# Designing a nanobody against a thioesterase

The target is a thioesterase from a Flavobacteriales bacterium.

Target sequence: MYQKTHTEFFRIRYGETDRMGYAYYGHYAEFFEVARVEFLRKAGLSYKELEERGFLLPVYSYNVKFYKPAFYDDVITVEVKLTEVKASRLVFGYKTFNQDGIQLNEAQTTLVMVSKENGKPTRIPVFFRKLIFGE

Starting nanobody, numbered sequentially along its chain: QVQLQESGGGLVQAGGSLRLSCAASGRTFSTVAMGWFRQAPGTEREFVAAIYWDSGFTYYADSVKGRFTISIDKAKNTVYLQMNSLKPEDTAVYYCAALVERGYRLTFGYWGQGTQVTVSS

Folding the sequences together gives this model.
Amino acid sequence: MYQKTHTEFFRIRYGETDRMGYAYYGHYAEFFEVARVEFLRKAGLSYKELEERGFLLPVYSYNVKFYKPAFYDDVITVEVKLTEVKASRLVFGYKTFNQDGIQLNEAQTTLVMVSKENGKPTRIPVFFRKLIFGE
Amino acid sequence: QVQLQESGGGLVQAGGSLRLSCAASGRTFSTVAMGWFRQAPGTEREFVAAIYWDSGFTYYADSVKGRFTISIDKAKNTVYLQMNSLKPEDTAVYYCAALVERGYRLTFGYWGQGTQVTVSS
């Protein structure tokens, strides 16, 4: 459950590169978001369904260590997994590889479960725990 | 259009081995990678392994690393999954899938019908 890993694949498009020809570092936030959203969707919970149930899952912190660049037209593999669960927080870890198997970066996002009703952090609800953790 | 046909599934004892095959036909030239997925009853389909068509680089789910090996024979347009040290937890329908570019997205857009693998204790 906790160790469940999800993988997404992206082709680096011309518009995603900077003047140096590298995938612009800011676009990795989008790649990681797609991977995280699909992780949850595959576990049975879309972000839309979470919102319909009265919850939001905003990012609290985001960090990336960049090892090597990706270039235009590279195909990258983004691996995402849930690494920590706290009362109101989820931590996801990411690793990115190019088509030759070279690790390009590693990253972490911390998200906070927030109630739509009052805009404040709240405990991760039971339905979420059952779907994502099997509890 | 890419058509995928799996074969090689069956019943095997725990600790045993099976080799799955997936024959690809049709317009395969746009395939970026081939993958294997599996689905046990009452669960969502999960990623098992992928191989990049051009480079041959492989990627594995943690649950199968060291036990499963994905490979391709480009001349036959066939991808293989060698499954060793099988466990009852590996029991599932195994699906072959092709990763293709659709617009600006890469998706597993073509799937086989699946082949049943059952691992008995």

All structures and outcomes here are computed rather than measured, with each effect judged by comparing predicted interfaces.

## The binder's CDR2 and CDR3 loops

Trial 1. The starting design is the first incumbent, or best design so far. Its CDR2 residue Phe57 rests against the target's loop of Gln99, Asp100 and Gly101. What does the substitution F57I do?

Result: The variant is predicted to bind worse and is dropped. It has no reliable pose, but a branched side chain may cover this loop less well than a flat ring.

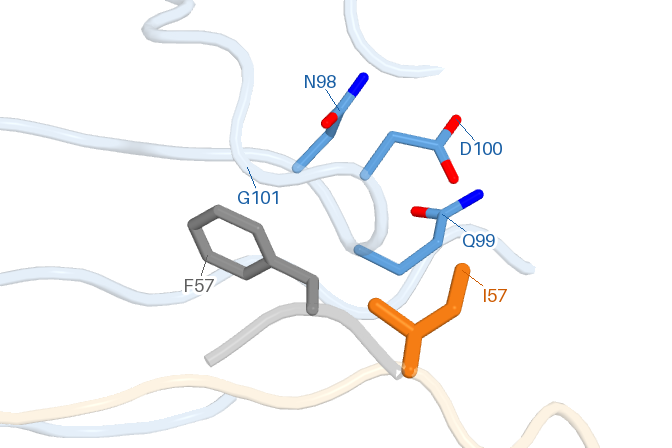
F57I beside target Gln99, Asp100 and Gly101, with the old side chain in gray, the new one in orange and target residues in blue. Only one of the repeated predictions is pictured each time, with dashes for its possible hydrogen bonds; the text goes by what most predictions agree on, which may be fewer bonds.

Trial 2. In CDR3, Leu106 nestles among the target's strand residues Phe9, Phe10, Arg11 and Val75. How does the shorter side chain of L106V fare?

Result: This substitution is predicted to diminish binding, so leucine stays. The complex is too uncertain to show contacts, though valine plausibly falls short of the surface that leucine reaches.

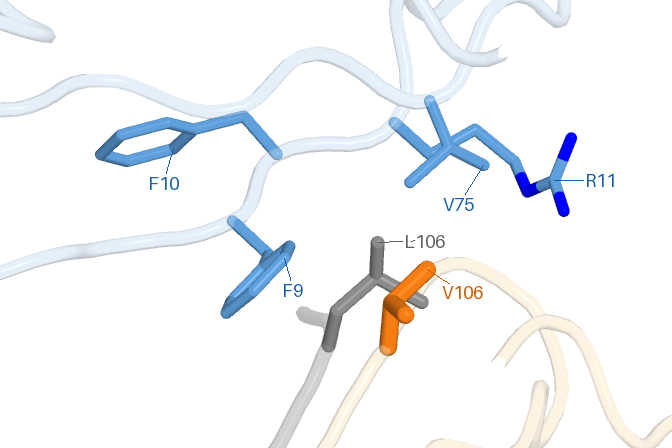
L106V with target Phe9, Phe10, Arg11 and Val75.

Trial 3. Binder Phe29, in CDR1, has no lasting contact with the target, while Phe57 lies on the target's Gln99 loop. What happens when F29D and F57W come together?

Result: The pair is predicted to boost binding, and both substitutions enter the incumbent. Trp57 keeps the loop contacts and adds target Phe97, while framework Arg45 gains a backbone hydrogen bond to target Lys42. Asp29 finds no steady partner, so the larger ring is the likelier cause, but this trial cannot separate the two.

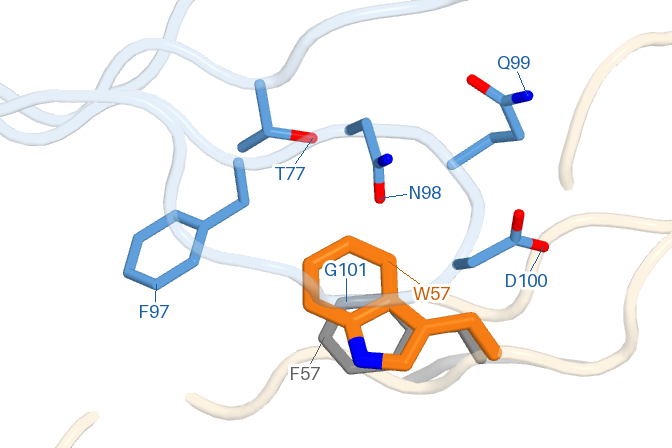
F57W with target Phe97, Gln99, Asp100 and Gly101.

Trial 4. In CDR3, Leu99 touches target Phe9, and Glu101 forms salt bridges with target Arg11 and Arg13. What follows from L99Y with E101D?

Result: This design is predicted to bind far worse and is set aside, with no dependable pose. Tyrosine may crowd Phe9, or the shorter aspartate may struggle to reach the arginines, or both.

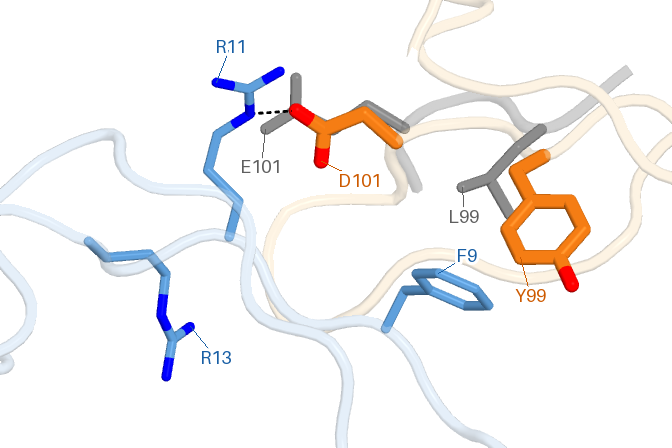
L99Y and E101D with target Phe9, Arg11 and Arg13.

Trial 5. Binder Trp57 covers target Phe97, Gln99, Asp100 and Gly101. What does W57K do by placing a positive charge near that aspartate?

Result: Lysine is predicted to diminish binding sharply, and Trp57 remains. The binder cannot be placed with confidence. Any attraction to Asp100 apparently fails to replace a broad ring surface.

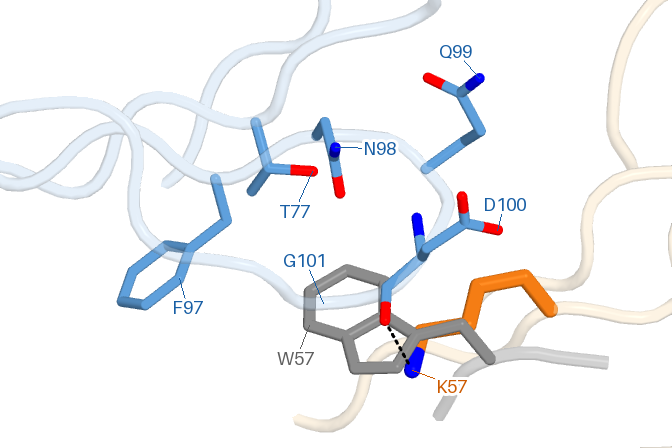
W57K with target Phe97, Gln99, Asp100 and Gly101.

Trial 6. CDR2's Tyr52 contacts target Phe9, Val75 and Gln99 and hydrogen-bonds to Thr77, while binder Trp57 lies over target Phe97 and the adjoining loop. How do Y52R and W57R fare together?

Result: The double variant is predicted to bind far worse and is discarded. No trustworthy pose emerges. Flexible, charged side chains probably suit this partly nonpolar surface poorly, though each substitution's share is unknown.

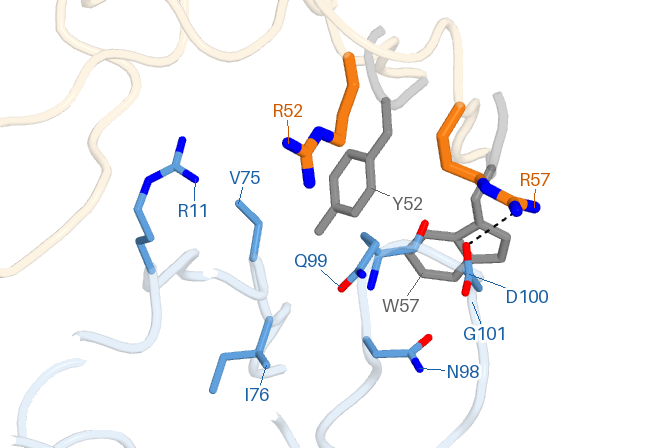
Y52R and W57R with target Val75, Gln99, Asp100 and Gly101.

Trial 7. Y52F keeps the binder's ring but removes the hydroxyl that bonds to target Thr77. What is the effect?

Result: Removing it is predicted to boost binding greatly, and Phe52 joins the incumbent. The ring still meets target Phe9, Val75 and Gln99, without the hydrogen bond. Burying a hydroxyl means stripping away its water, and here that cost may exceed what the bond repays.

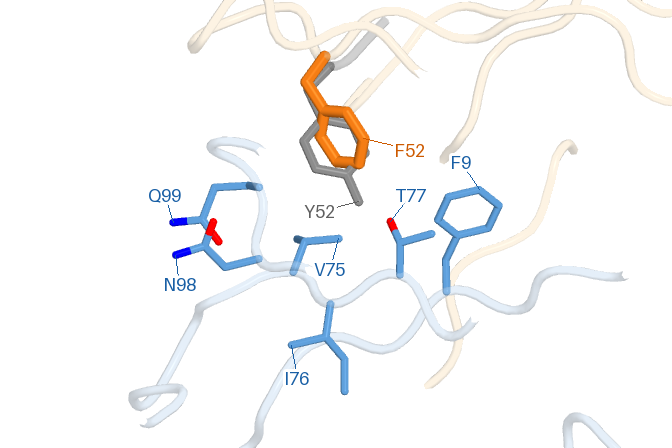
Y52F with target Phe9, Val75, Thr77 and Gln99.

## Around target Val75 and Thr77

Trial 8. CDR1's Val32 touches target Val75, as does binder Phe52, which also meets Phe9 and Gln99. What comes of V32L together with F52Y?

Result: The combination is predicted to bind far worse, so the incumbent stands. Its pose is unresolved. Restoring the hydroxyl reverses the previous trial and could explain the loss, leaving the effect of Leu32 unclear.

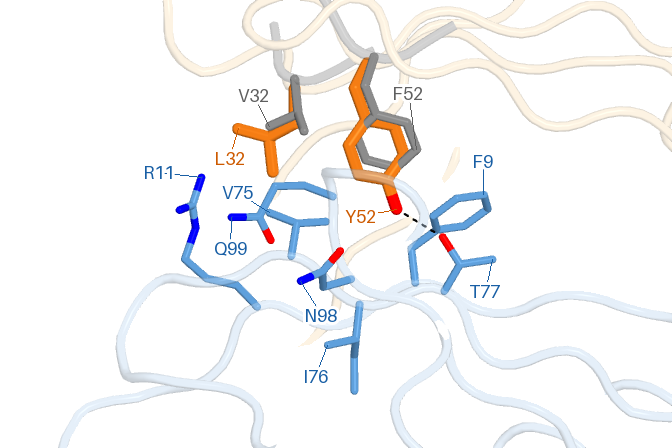
V32L and F52Y with target Phe9, Val75, Thr77 and Gln99.

Trial 9. In the incumbent, Trp57 spans target Thr77, Phe97, Gln99, Asp100 and Gly101. How does a different aromatic, W57Y, compare?

Result: Tyrosine is predicted to diminish binding greatly and is not kept. It touches only Asp100 and Gly101, although binder Glu44 now meets target Lys42 and binder Tyr59 meets Thr77. Tryptophan's fused rings seem better able to bridge the strands and the loop.

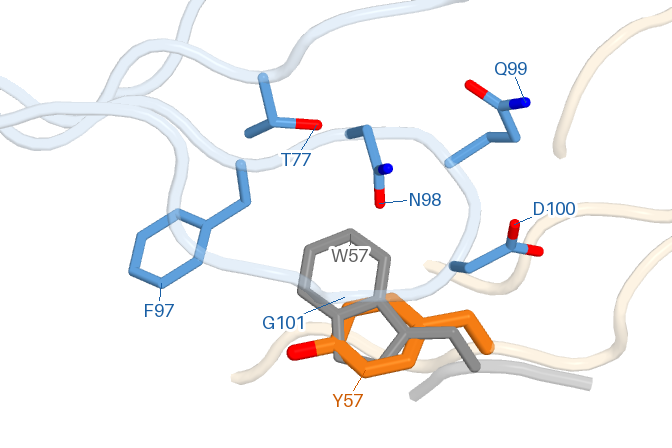
W57Y with target Thr77, Phe97, Gln99, Asp100 and Gly101.

## CDR3 and the surroundings of target Phe9

Trial 10. Arg102, in CDR3, makes no consistent contact with the target. What happens when R102G removes its side chain?

Result: The design is predicted to bind better and becomes the incumbent. Gly102 has no steady partner either, but its neighbors gain contacts: Gly103 makes a backbone hydrogen bond to target Arg13, Tyr104 reaches target Val34, and Arg105 lies against target Glu8. Glycine's flexibility may let the loop settle, and losing a positive charge near the target's arginines may also help.

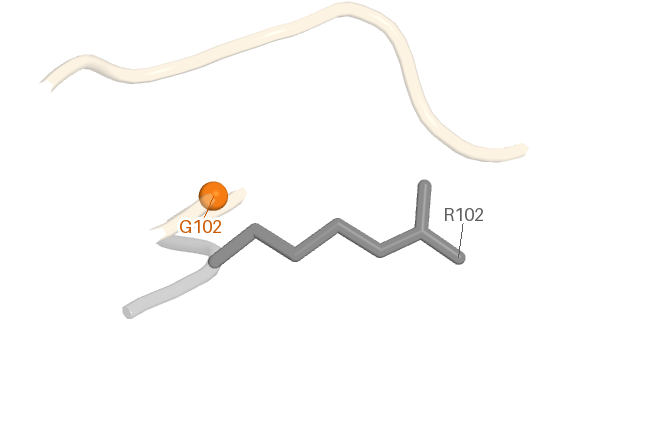
R102G, with no target residue near enough to be drawn.

Trial 11. Binder Leu99 leans on target Phe9. What does its isomer do in L99I?

Result: Isoleucine is predicted to diminish binding severely, so Leu99 stays. Ile99 still touches Phe9, but Gly103 loses its bond to target Arg13, Tyr104 leaves target Val34, and Leu106 leaves target Phe10. New contacts, Trp57 with target Gln99 and Tyr104 with Arg13, do not compensate. Branching next to the backbone probably shifts CDR3.

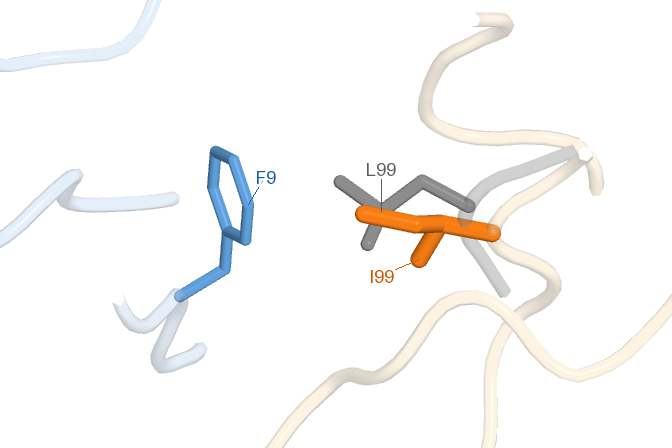
L99I beside target Phe9.

Trial 12. CDR1's Thr31 has no stable contact, while CDR3's Phe108 sits against target Phe9. What do T31I and F108W do together?

Result: Predicted binding is about the same, and neither substitution is carried forward. Ile31 remains unengaged and Trp108 still meets Phe9, suggesting that the larger ring is tolerated but adds little.

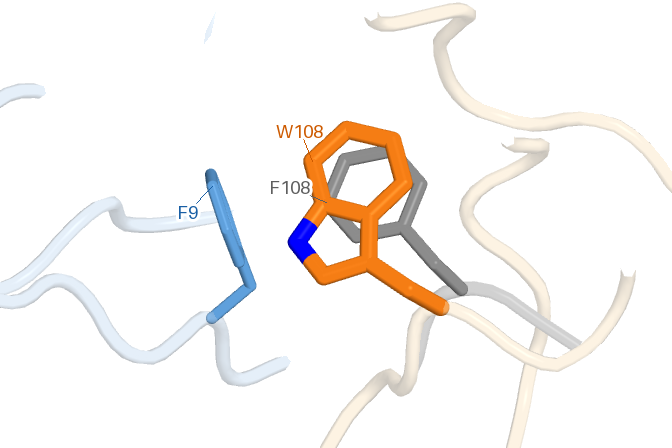
F108W beside target Phe9.

Trial 13. The binder's Met34, in CDR1, also lacks a steady target partner. Does M34V make a difference?

Result: The variant is predicted to bind about as well as the incumbent, which is retained. The new valine does not engage the target either, which probably explains the unchanged outcome.

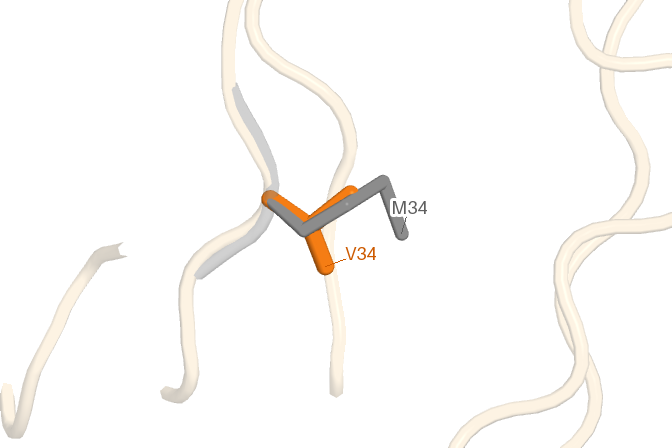
M34V in the binder, with no target residue close enough to show.

Trial 14. Binder Phe108 meets the ring of target Phe9. What happens with F108L, which is hydrophobic but not aromatic?

Result: The leucine variant is predicted to bind far worse and is dropped. Leu108 has no steady contact, Tyr104 parts from target Val34, and Arg105 no longer rests on target Glu8. Since phenylalanine and tryptophan both reach Phe9, the position appears to need an aromatic ring's size or shape.

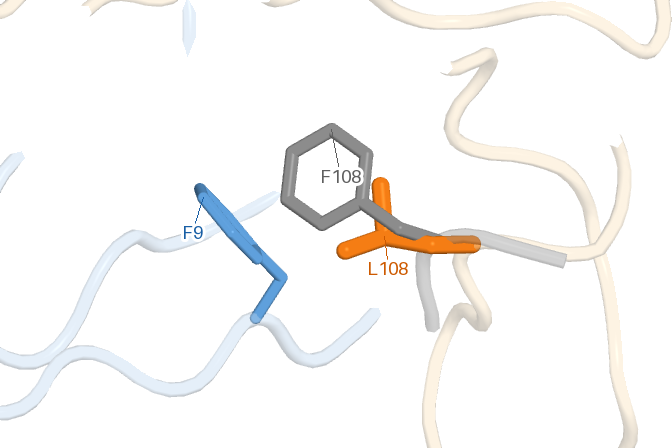
F108L beside target Phe9.

## Hydrogen bonds to target Glu79, Arg13 and Phe9

Trial 15. CDR2's Tyr59 touches target Thr7 and hydrogen-bonds to Glu79. What does removing its hydroxyl through Y59F do?

Result: Predicted binding is essentially unchanged, and Tyr59 stays. Phe59 contacts target Phe9 instead, while binder Arg45 loses its backbone bond to target Lys42. The new ring contact may offset the lost polar ones.

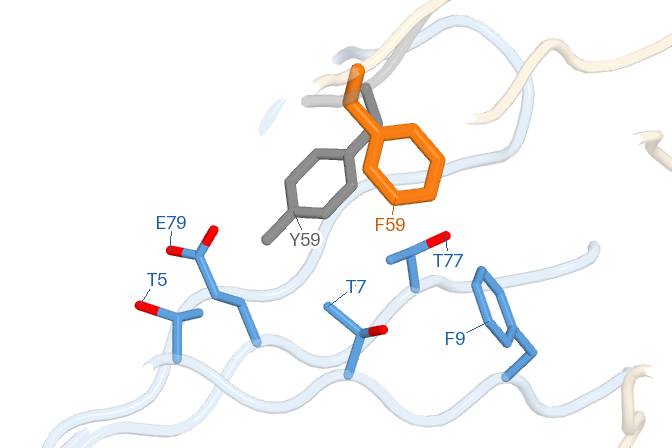
Y59F with target Thr7, Phe9 and Glu79.

Trial 16. Binder Gly103 has a backbone hydrogen bond to target Arg13. How does adding a long, positive side chain with G103K turn out?

Result: The design is predicted to bind about equally well, so the incumbent holds. Lys103 only grazes Arg13, Tyr104 loses target Phe10 and Val34, and Trp57 regains target Gln99. These contacts do not readily explain the even outcome.

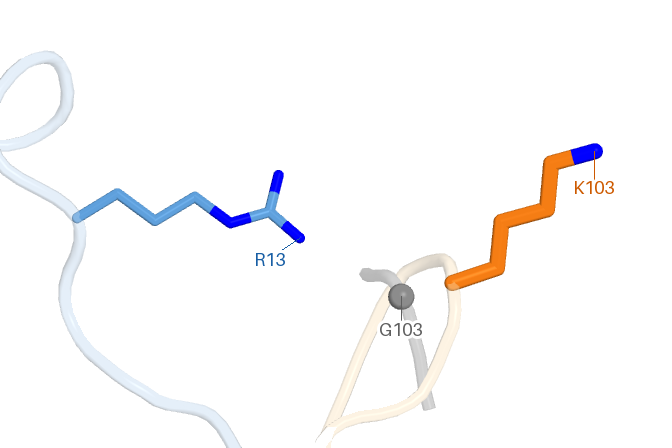
G103K beside target Arg13.

Trial 17. Binder Leu106 shares a backbone-to-backbone hydrogen bond with target Phe9 and fits against Phe9, Phe10, Arg11 and Val75. What does the similarly sized but polar side chain of L106N do?

Result: Asparagine is predicted to diminish binding greatly and is rejected. The backbone bond survives, but the packing disappears. Glu101 loses its salt bridge to target Arg11 and sits near the like-charged target Asp73, while Tyr104 leaves Phe10 and Val34. Binder Tyr59 gains contacts with target Thr7 and Thr77. Taken with L106V, this suggests that the site needs both length and nonpolar character.

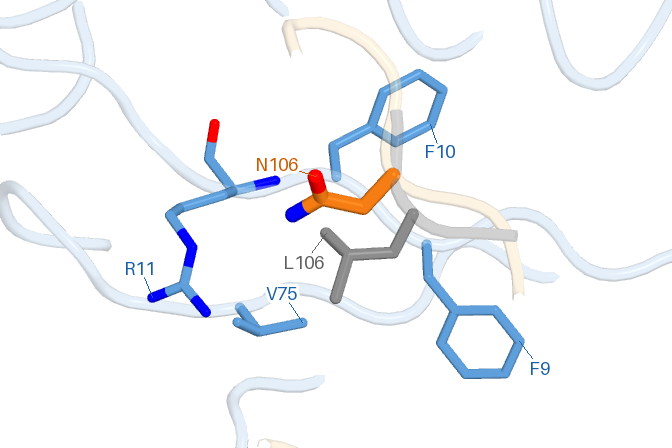
L106N with target Phe9, Phe10, Arg11 and Val75.

## The interface as a whole

The best design overall is the incumbent from trial 10. It carries F29D, Y52F, F57W and R102G, and is predicted to bind far better than the starting nanobody.

Final sequence: QVQLQESGGGLVQAGGSLRLSCAASGRTDSTVAMGWFRQAPGTEREFVAAIFWDSGWTYYADSVKGRFTISIDKAKNTVYLQMNSLKPEDTAVYYCAALVEGGYRLTFGYWGQGTQVTVSS

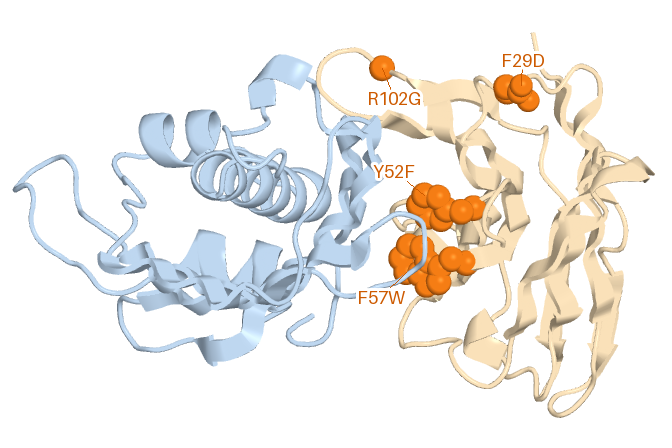
The final complex, with the target in pale blue, the binder in pale orange and the side chains that differ from the start as orange spheres.

The predictions favor a binder that covers the target's strands around Phe9 and Val75 with closely fitting nonpolar side chains. In CDR2, that means phenylalanine rather than tyrosine at 52, and tryptophan at 57 to stretch from target Thr77 and Phe97 to the Asp100 loop. In CDR3, it means leucine at 99 and 106 and an aromatic ring at 108, all gathered on target Phe9.

Around this core, the predictions favor glycine at binder position 102. The modelled interface also pairs binder Glu101 with target Arg11, and binder Arg105 with target Glu8 and Glu38, although no trial isolates those charges. Binder positions 31, 34, 59 and 103 appear to tolerate the substitutions tried, without predicted gain.

The changes to avoid, according to the predictions, are positive charges in place of the rings at 52 and 57, a smaller side chain at 57, branching next to the backbone at 99 or 106, a polar side chain at 106, and loss of the ring at 108.